User: This site on a calcium-binding protein from Microcystis mixes hydrophobic side chains with arginines and aspartates, so a binder must cover greasy surface while accommodating both kinds of charge. The starting design is a 75-residue minibinder.

Target: MTGGSGRDFFRYNSRTEGIDTIADFNVLDDTILVSRSGFSGGLTVGTLLNTQFTTGTSATTSAHRFIYNASNGQLLYDIDGTGTTAASQIATLSPTLAVTASNFVVF

Starting binder: QLLLLLLKRLSDGSWNAIVHDDEEDEVYIVDISKAISVETIFDKNSESWIITADDGNVKRRYIVKKNGEVIVRIL

Predicted complex (target, then binder):
């Protein structure tokens, strides 16, 4: 799902759909849509909870689910945060973006 | 049922609404004109989201129906 106006929606139906590169992610206008059932991990329908998003290399709380690494652009998903399940990469964005939970909508 | 998941003002002043039909697992993205305010209401009789965008001069009503069809009218 790609638009020409700089406002794009990137839909992920499961955490295992393979890794996409999103070269032109616009933190102001773009939205990553993620399936609650396909990602599991206790996501709530609607805008991603701030407690479920962090920047960095890994989850630092048990509530973290999406992790954006500003150094290399990797977007990771961690089904249990600091639990025993390792995070896995779902996408590569540009580095140094100001990604926040508001860029994600759970459906 | 239809759920309004997001109403977001974009950098150019236009808006997007994201509507989810959880029975069909379908997501509908509604492109809304530039507006200074947007109001939303769910109409139980028609099972539709009604989104009214006001640009200060003209109001446009976007009716998002259960099947994802969007009807636009000027008020």
């Amino acid at each position: 799902m790609t638009g020409g106006s700089g406002r794009d929606f990137f839909r992920y139906n499961s955490r295992t759909e393979g890794i996409d590169t999103i070269a032109d992610f616009n933190v102001l206008d773009d939205t990553i849509l993620v399936s609650r059932s396909g990602f599991s991990g206790g996501l709530t329908v609607g805008t991603l909870l701030n407690t479920q998003f962090t920047t960095g290399t890994s989850a630092t709380t048990s509530a973290h689910r999406f992790i954006y690494n500003a150094s290399n652009g990797q977007l990771l998903y961690d089904i249990d945060g600091t639990g025993t399940t390792a995070a896995s990469q779902i996408a590569t964005l540009s580095p140094t973006l100001a990604v926040t939970a508001s860029n994600f909508v759970v459906f | 049922q239809l759920l309004l998941l997001l109403l977001k003002r974009l950098s150019d002043g236009s808006w997007n609404a994201i509507v989810h039909d959880d029975e069909e697992d379908e997501v509908y993205i509604v492109d809304i004109s530039k507006a200074i305010s947007v109001e939303t209401i769910f109409d139980k009789n028609s099972e539709s989201w009604i989104i009214t965008a006001d640009d200060g001069n003209v109001k446009r009503r976007y009716i998002v129906k259960k099947n994802g069809e969007v009807i636009v009218r000027i008020l």

How do they meet?

Advisor: Three binder strands lie against the target's Phe9, Leu33, Val105 and Phe107, with further contacts at its loop residues Arg7, Leu28 and Asp29. All structures and binding outcomes here are computed, not measured.

User: The first variant changes binder leucine 6 to lysine, asparagine 16 to glutamine and valine 27 to isoleucine. Leu6 touches target Val105, Asn16 target Arg7 and Phe9, and Val27 target Phe107. Is this a downgrade?

Advisor: No, it is predicted to be essentially a lateral move, so the starting design stays. Lys6 adds a hydrogen bond to the backbone of target Ser102, Gln16 loses target Arg7, and Ile27 keeps target Phe107. Gains and losses may cancel.

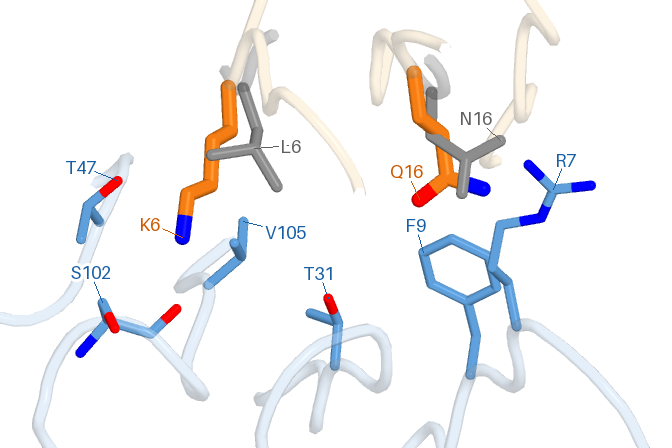
Leucine 6 to lysine and asparagine 16 to glutamine, with old side chains gray, new ones orange, and target residues including Arg7, Phe9, Ser102 and Val105 blue. The close-ups each come from a single predicted structure, whose polar contacts are dashed; the text counts only contacts that most of the models share.

User: How does leucine 6 to lysine alone, beside target Val105, look for binding?

Advisor: Promising: predicted binding improves, making this the best design so far. Lys6 still rests on Val105 and bonds to the target's Ser102 backbone. Its carbon stem probably stands in for leucine while its amine adds a polar anchor.

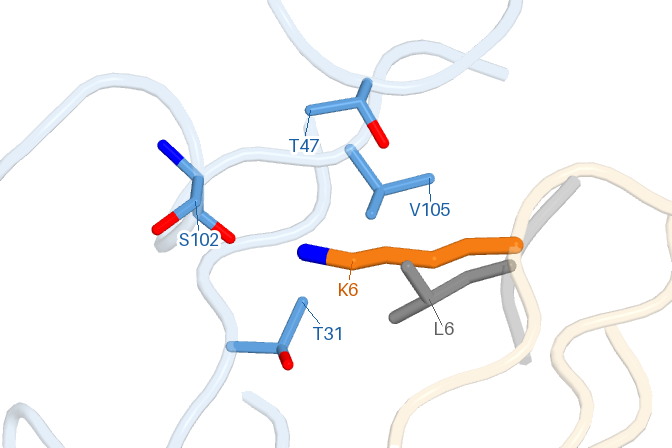
Leucine 6 to lysine, near target Ser102 and Val105.

User: Binder Leu5 sits against target Val105 and Phe107. Is leucine 5 to methionine better, worse or a tie?

Advisor: Far worse in the prediction. The binder has no reliable placement, so new contacts cannot be read. Methionine is also hydrophobic, which suggests that leucine's branched shape matters.

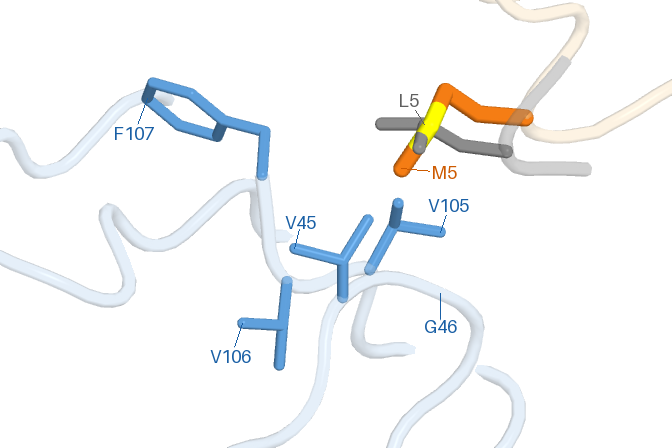
Leucine 5 to methionine, near target Val105 and Phe107.

User: At that same contact, is binding worse or better with leucine 5 to asparagine?

Advisor: Much worse, as modelled, and Leu5 stays. Again no trustworthy bound arrangement emerges. A short polar amide is probably a poor partner for two hydrophobic side chains.

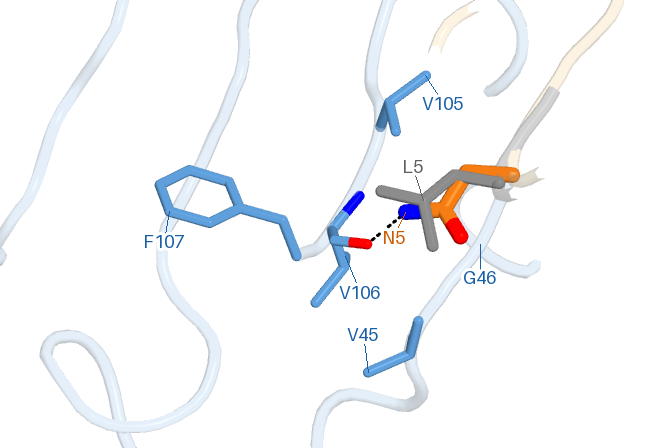
Leucine 5 to asparagine, near target Val105 and Phe107.

User: Binder Ile29 leans on target Phe9. Should isoleucine 29 to threonine count as a downgrade?

Advisor: Yes, a predicted downgrade. Thr29 still reaches Phe9, but a smaller side chain bearing a hydroxyl probably covers the ring less well.

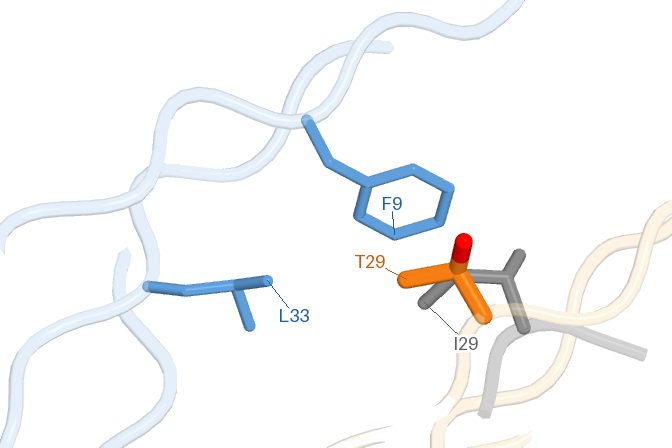
Isoleucine 29 to threonine, near target Phe9 and Leu33.

User: Binder Ser48 makes no lasting contact with the target. How does serine 48 to threonine look?

Advisor: Unremarkable, with predicted binding about unchanged, so it is not kept. Thr48, on the fifth strand, also finds no steady partner on the target.

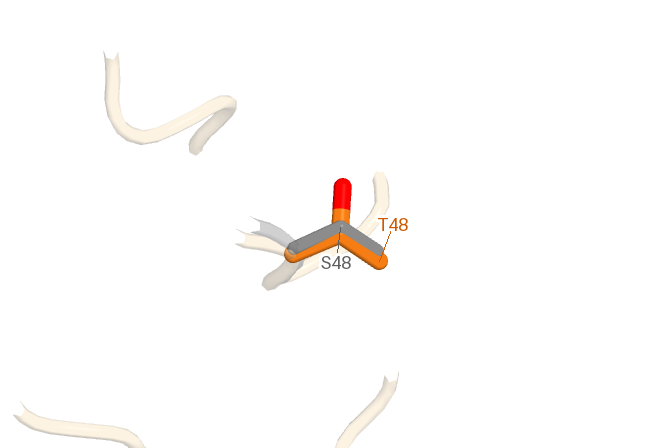
Serine 48 to threonine, with no target residue close enough to draw.

User: Would you tag valine 27 to isoleucine alone, at the contact with target Phe107, as better, worse or a tie?

Advisor: Better, by prediction, and it joins Lys6 in the best design so far. Ile27 keeps Phe107, and its extra carbon may fill the space more snugly. Elsewhere, binder Lys8 gains a hydrogen bond to target Thr31, while binder Ile18 loses target Leu33 and Val105. This design differs from the first variant only at position 16, suggesting that glutamine cancelled the gains there.

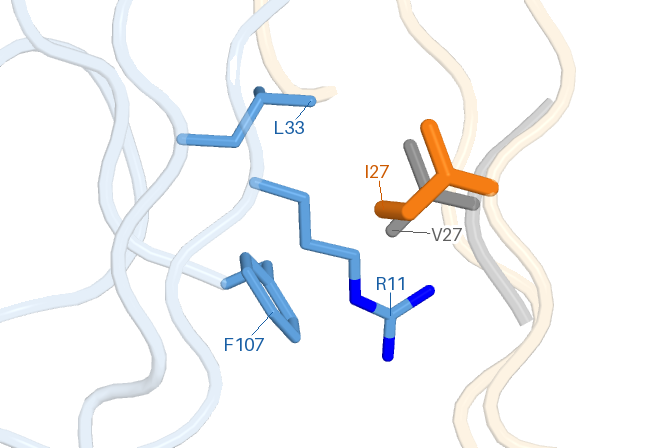
Valine 27 to isoleucine, near target Arg11, Leu33 and Phe107.

User: Next come leucine 5 to isoleucine, aspartate 25 to glutamate and aspartate 31 to isoleucine together. Leu5 touches target Val105 and Phe107, while Asp25 and Asp31 now form salt bridges with target Arg11 and Arg7, respectively. Is binding worse or better?

Advisor: Worse, as computed. Ile5 touches target Val45, Gly46 and Val105 but leaves Phe107. Glu25 hydrogen-bonds to target Ser37, and Ile31 lies against Arg7 without pairing with its charge. Losing both salt bridges plausibly hurts, but no single mutation can be blamed.

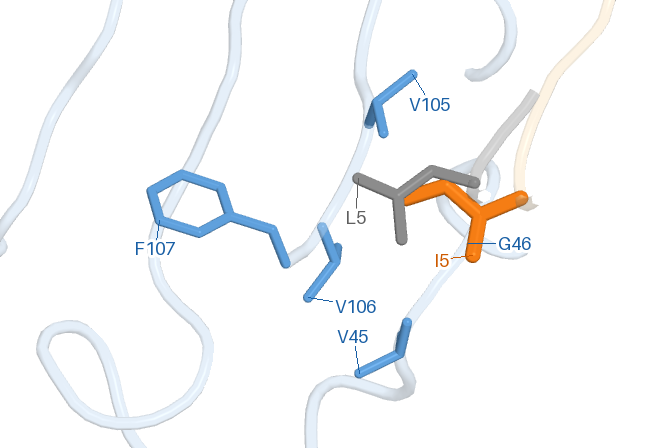
Leucine 5 to isoleucine, near target Val45, Gly46, Val105 and Phe107.

User: Binder Leu10 lies against target Arg7 and Asp29. Is leucine 10 to aspartate a step down?

Advisor: Yes, a large predicted step down. Asp10 forms a salt bridge with Arg7 but sits close to the negative Asp29, and binder Lys8 loses its contacts with target Asp29 and Asp30. Repulsion probably outweighs the new pairing, whereas neutral leucine can lie beside both charges.

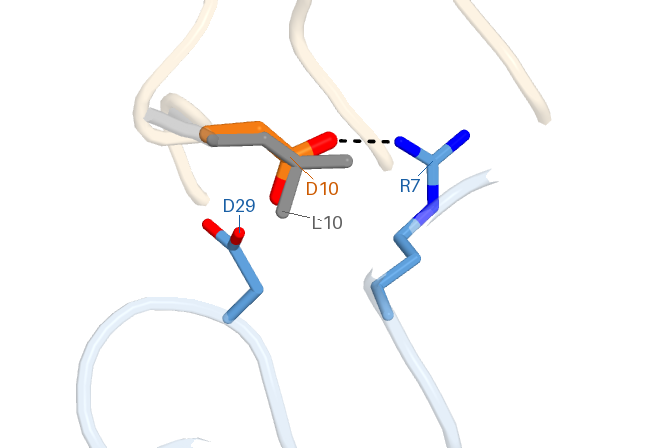
Leucine 10 to aspartate, near target Arg7 and Asp29.

User: Binder Trp15 has no consistent target contact. How does tryptophan 15 to tyrosine look?

Advisor: Poor; predicted binding deteriorates. Tyr15 has no steady contact either, yet binder Asn16 and Asp31 both lose hold of target Arg7. Direct contacts do not explain this, though tryptophan may help position the surrounding strands.

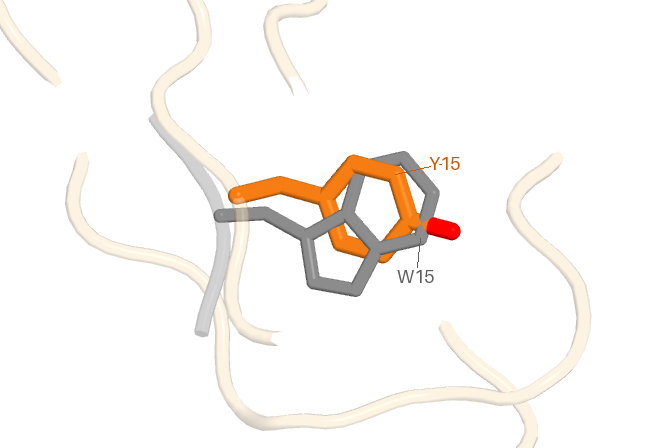
Tryptophan 15 to tyrosine, with no target residue close enough to draw.

User: Binder Asp25 pairs with target Arg11. Is aspartate 25 to valine better, worse or a tie?

Advisor: Far worse, according to the prediction, with no dependable docking of the binder. Valine cannot form a salt bridge, so that pairing may be an important anchor. The earlier variant containing Glu25 also lacks the bridge, hinting that length matters alongside charge.

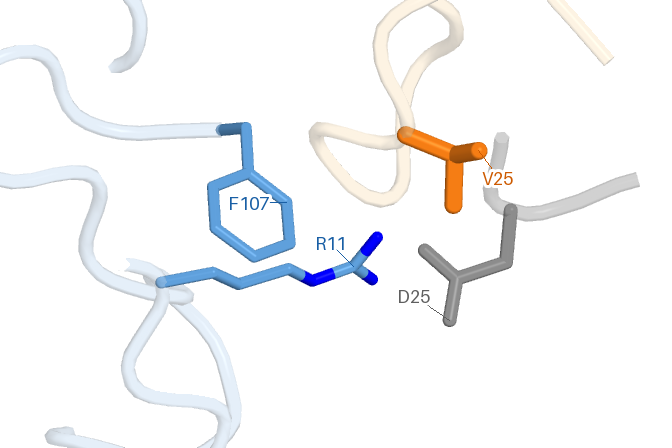
Aspartate 25 to valine, laid onto the earlier design's pose, near target Arg11 and Phe107.

User: Binder His20 touches target Phe107, while the binder's loop residues Glu23 and Glu24 have no steady target partners. Is binding worse or better with histidine 20 to tyrosine, glutamate 23 to aspartate and glutamate 24 to threonine?

Advisor: Better, as modelled, and all three carry forward. Tyr20 lies on Phe107, while Asp23 and Thr24 remain without steady contacts. Target Arg11 gains a backbone hydrogen bond from binder Asp25 and contact with binder Ile27. The larger ring is a plausible cause, but the loop mutations could contribute too.

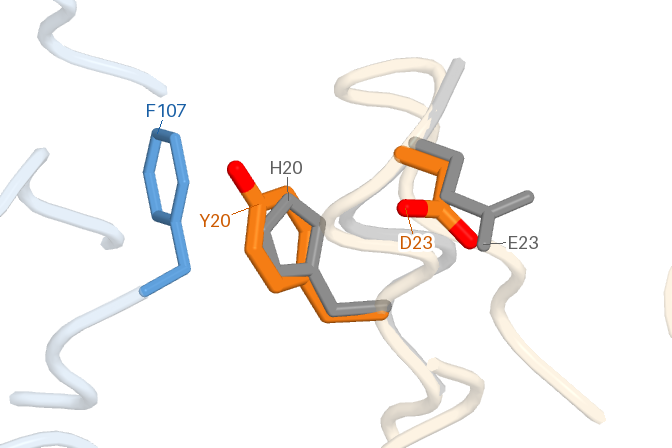
Histidine 20 to tyrosine and glutamate 23 to aspartate, with target Phe107.

User: Binder Lys8 rests on target Asp29 and hydrogen-bonds to the backbone of target Asp30. Is lysine 8 to isoleucine a downgrade from the best design so far?

Advisor: Yes, a computed downgrade. Ile8 only grazes target Phe9 and Thr31. It probably lacks both the reach and the amine that suit this acidic loop.

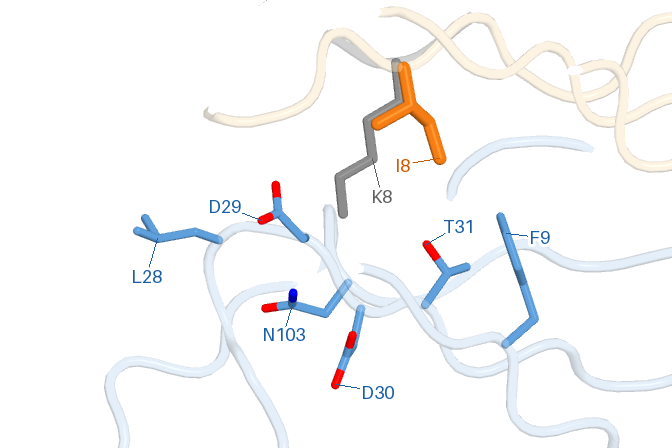
Lysine 8 to isoleucine, near target Phe9, Asp29, Asp30 and Thr31.

User: Binder Ile27 now touches target Arg11, Leu33 and Phe107. How does isoleucine 27 to threonine look?

Advisor: Very poor; predicted binding falls sharply. Thr27 merely brushes Arg11 and Phe107, and binder Asp25 loses both its bonds to Arg11. Taken with valine's showing, this suggests that hydrophobic bulk here fills the interface and supports the neighbouring salt bridge.

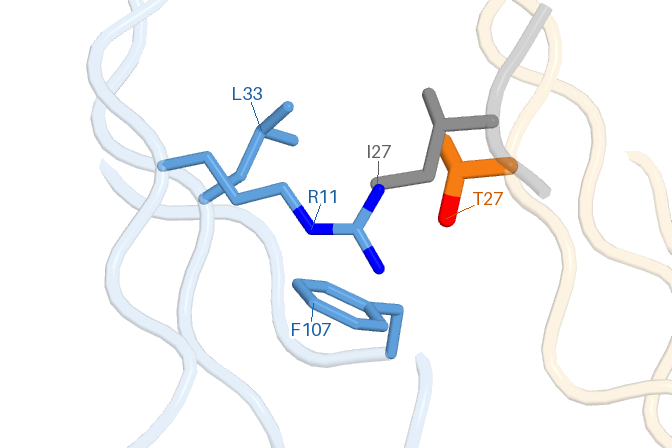
Isoleucine 27 to threonine, near target Arg11, Leu33 and Phe107.

User: Back at binder Lys8, beside target Asp29 and Asp30, would you call lysine 8 to methionine better, worse or a tie?

Advisor: Worse, by prediction. Met8 makes only glancing contact with target Asp29 and Thr31. Methionine has much of lysine's length, so both replacements point to the missing charged, hydrogen-bonding tip.

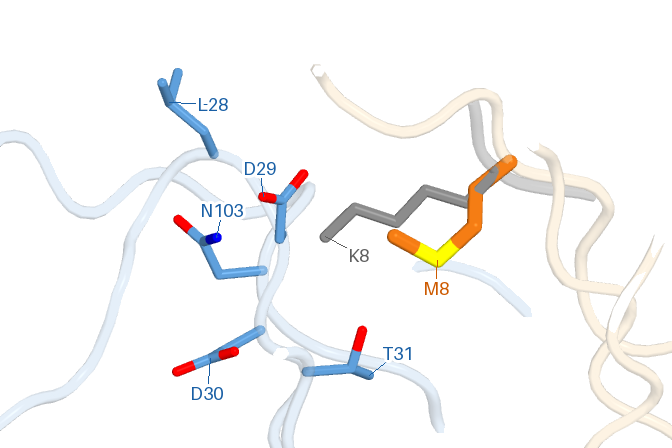
Lysine 8 to methionine, near target Asp29, Asp30 and Thr31.

User: Binder Lys6 touches target Val105 and bonds to the backbone of target Ser102. Is binding worse or better on reverting lysine 6 to leucine?

Advisor: Much worse, as computed. Leu6 keeps Val105 but loses the hydrogen bond, supporting the idea that the amine is what makes lysine useful here.

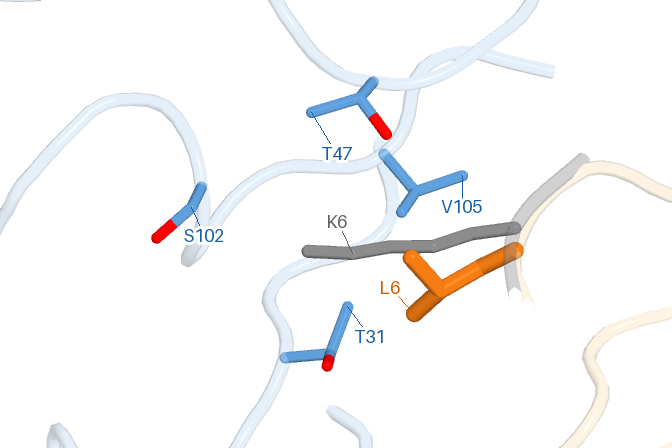
Lysine 6 to leucine, near target Ser102 and Val105.

User: Binder Tyr20 lies on target Phe107. Should tyrosine 20 to glutamate be considered a downgrade?

Advisor: Yes, a large one in the prediction. Glu20 still touches Phe107, but target Arg11 loses its salt bridge with binder Asp25 and its contact with binder Ile27. A ring, whether histidine or tyrosine, probably suits Phe107 better than a carboxylate does.

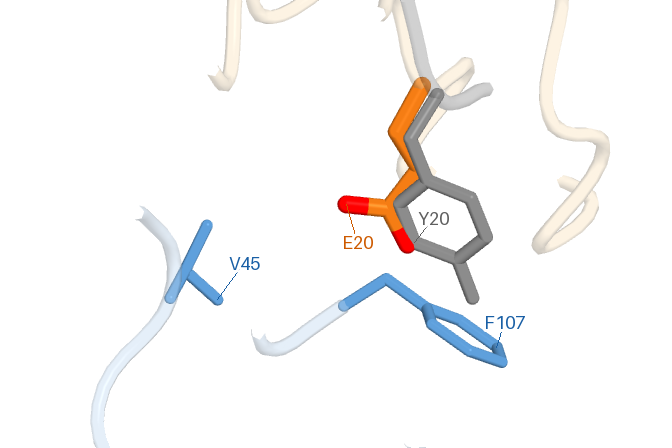
Tyrosine 20 to glutamate, near target Val45 and Phe107.

User: Which design comes out best overall?

Advisor: The one combining leucine 6 to lysine, histidine 20 to tyrosine, glutamate 23 to aspartate, glutamate 24 to threonine and valine 27 to isoleucine. It is predicted to bind far better than the starting design, with a confidently modelled interface.

Final binder: QLLLLKLKRLSDGSWNAIVYDDDTDEIYIVDISKAISVETIFDKNSESWIITADDGNVKRRYIVKKNGEVIVRIL

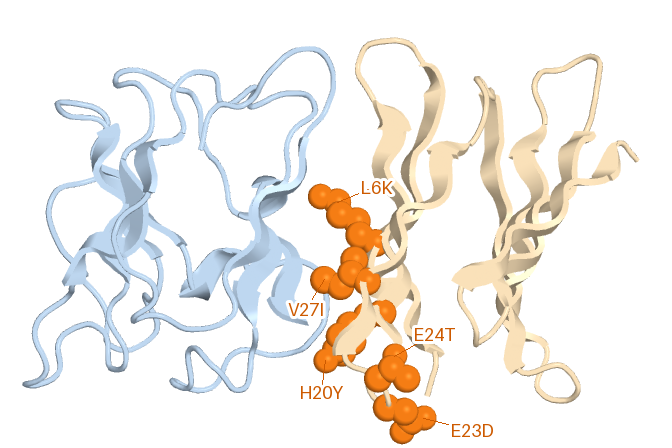
The whole final complex, with the target pale blue, the binder pale orange and side chains that differ from the start as orange spheres.

User: What does this target want from a binder?

Advisor: The predictions favor closely fitted hydrophobic contacts. On the binder, that means Leu5 against target Val105 and Phe107, Ile27 against target Arg11, Leu33 and Phe107, a ring at position 20 on target Phe107, and Ile18 and Ile29 on target Phe9.

Around these, they favor specific polar anchors. Binder Lys6 and Lys8 reach the target backbone at Ser102 and Asp30, while binder Asp25 and Asp31 pair with target Arg11 and Arg7, although Asp31 is never changed alone. Binder Asn16 and the unvaried Ser11 add hydrogen bonds to target Arg7 and Asp29, respectively.

They disfavor small polar residues at binder positions 5, 27 and 29, negative charge at 10 and 20, and hydrophobic replacements at 6, 8 and 25. Even conservative mutations can cost predicted binding, as with methionine at position 5, or tyrosine at position 15, which has no steady target contact at all.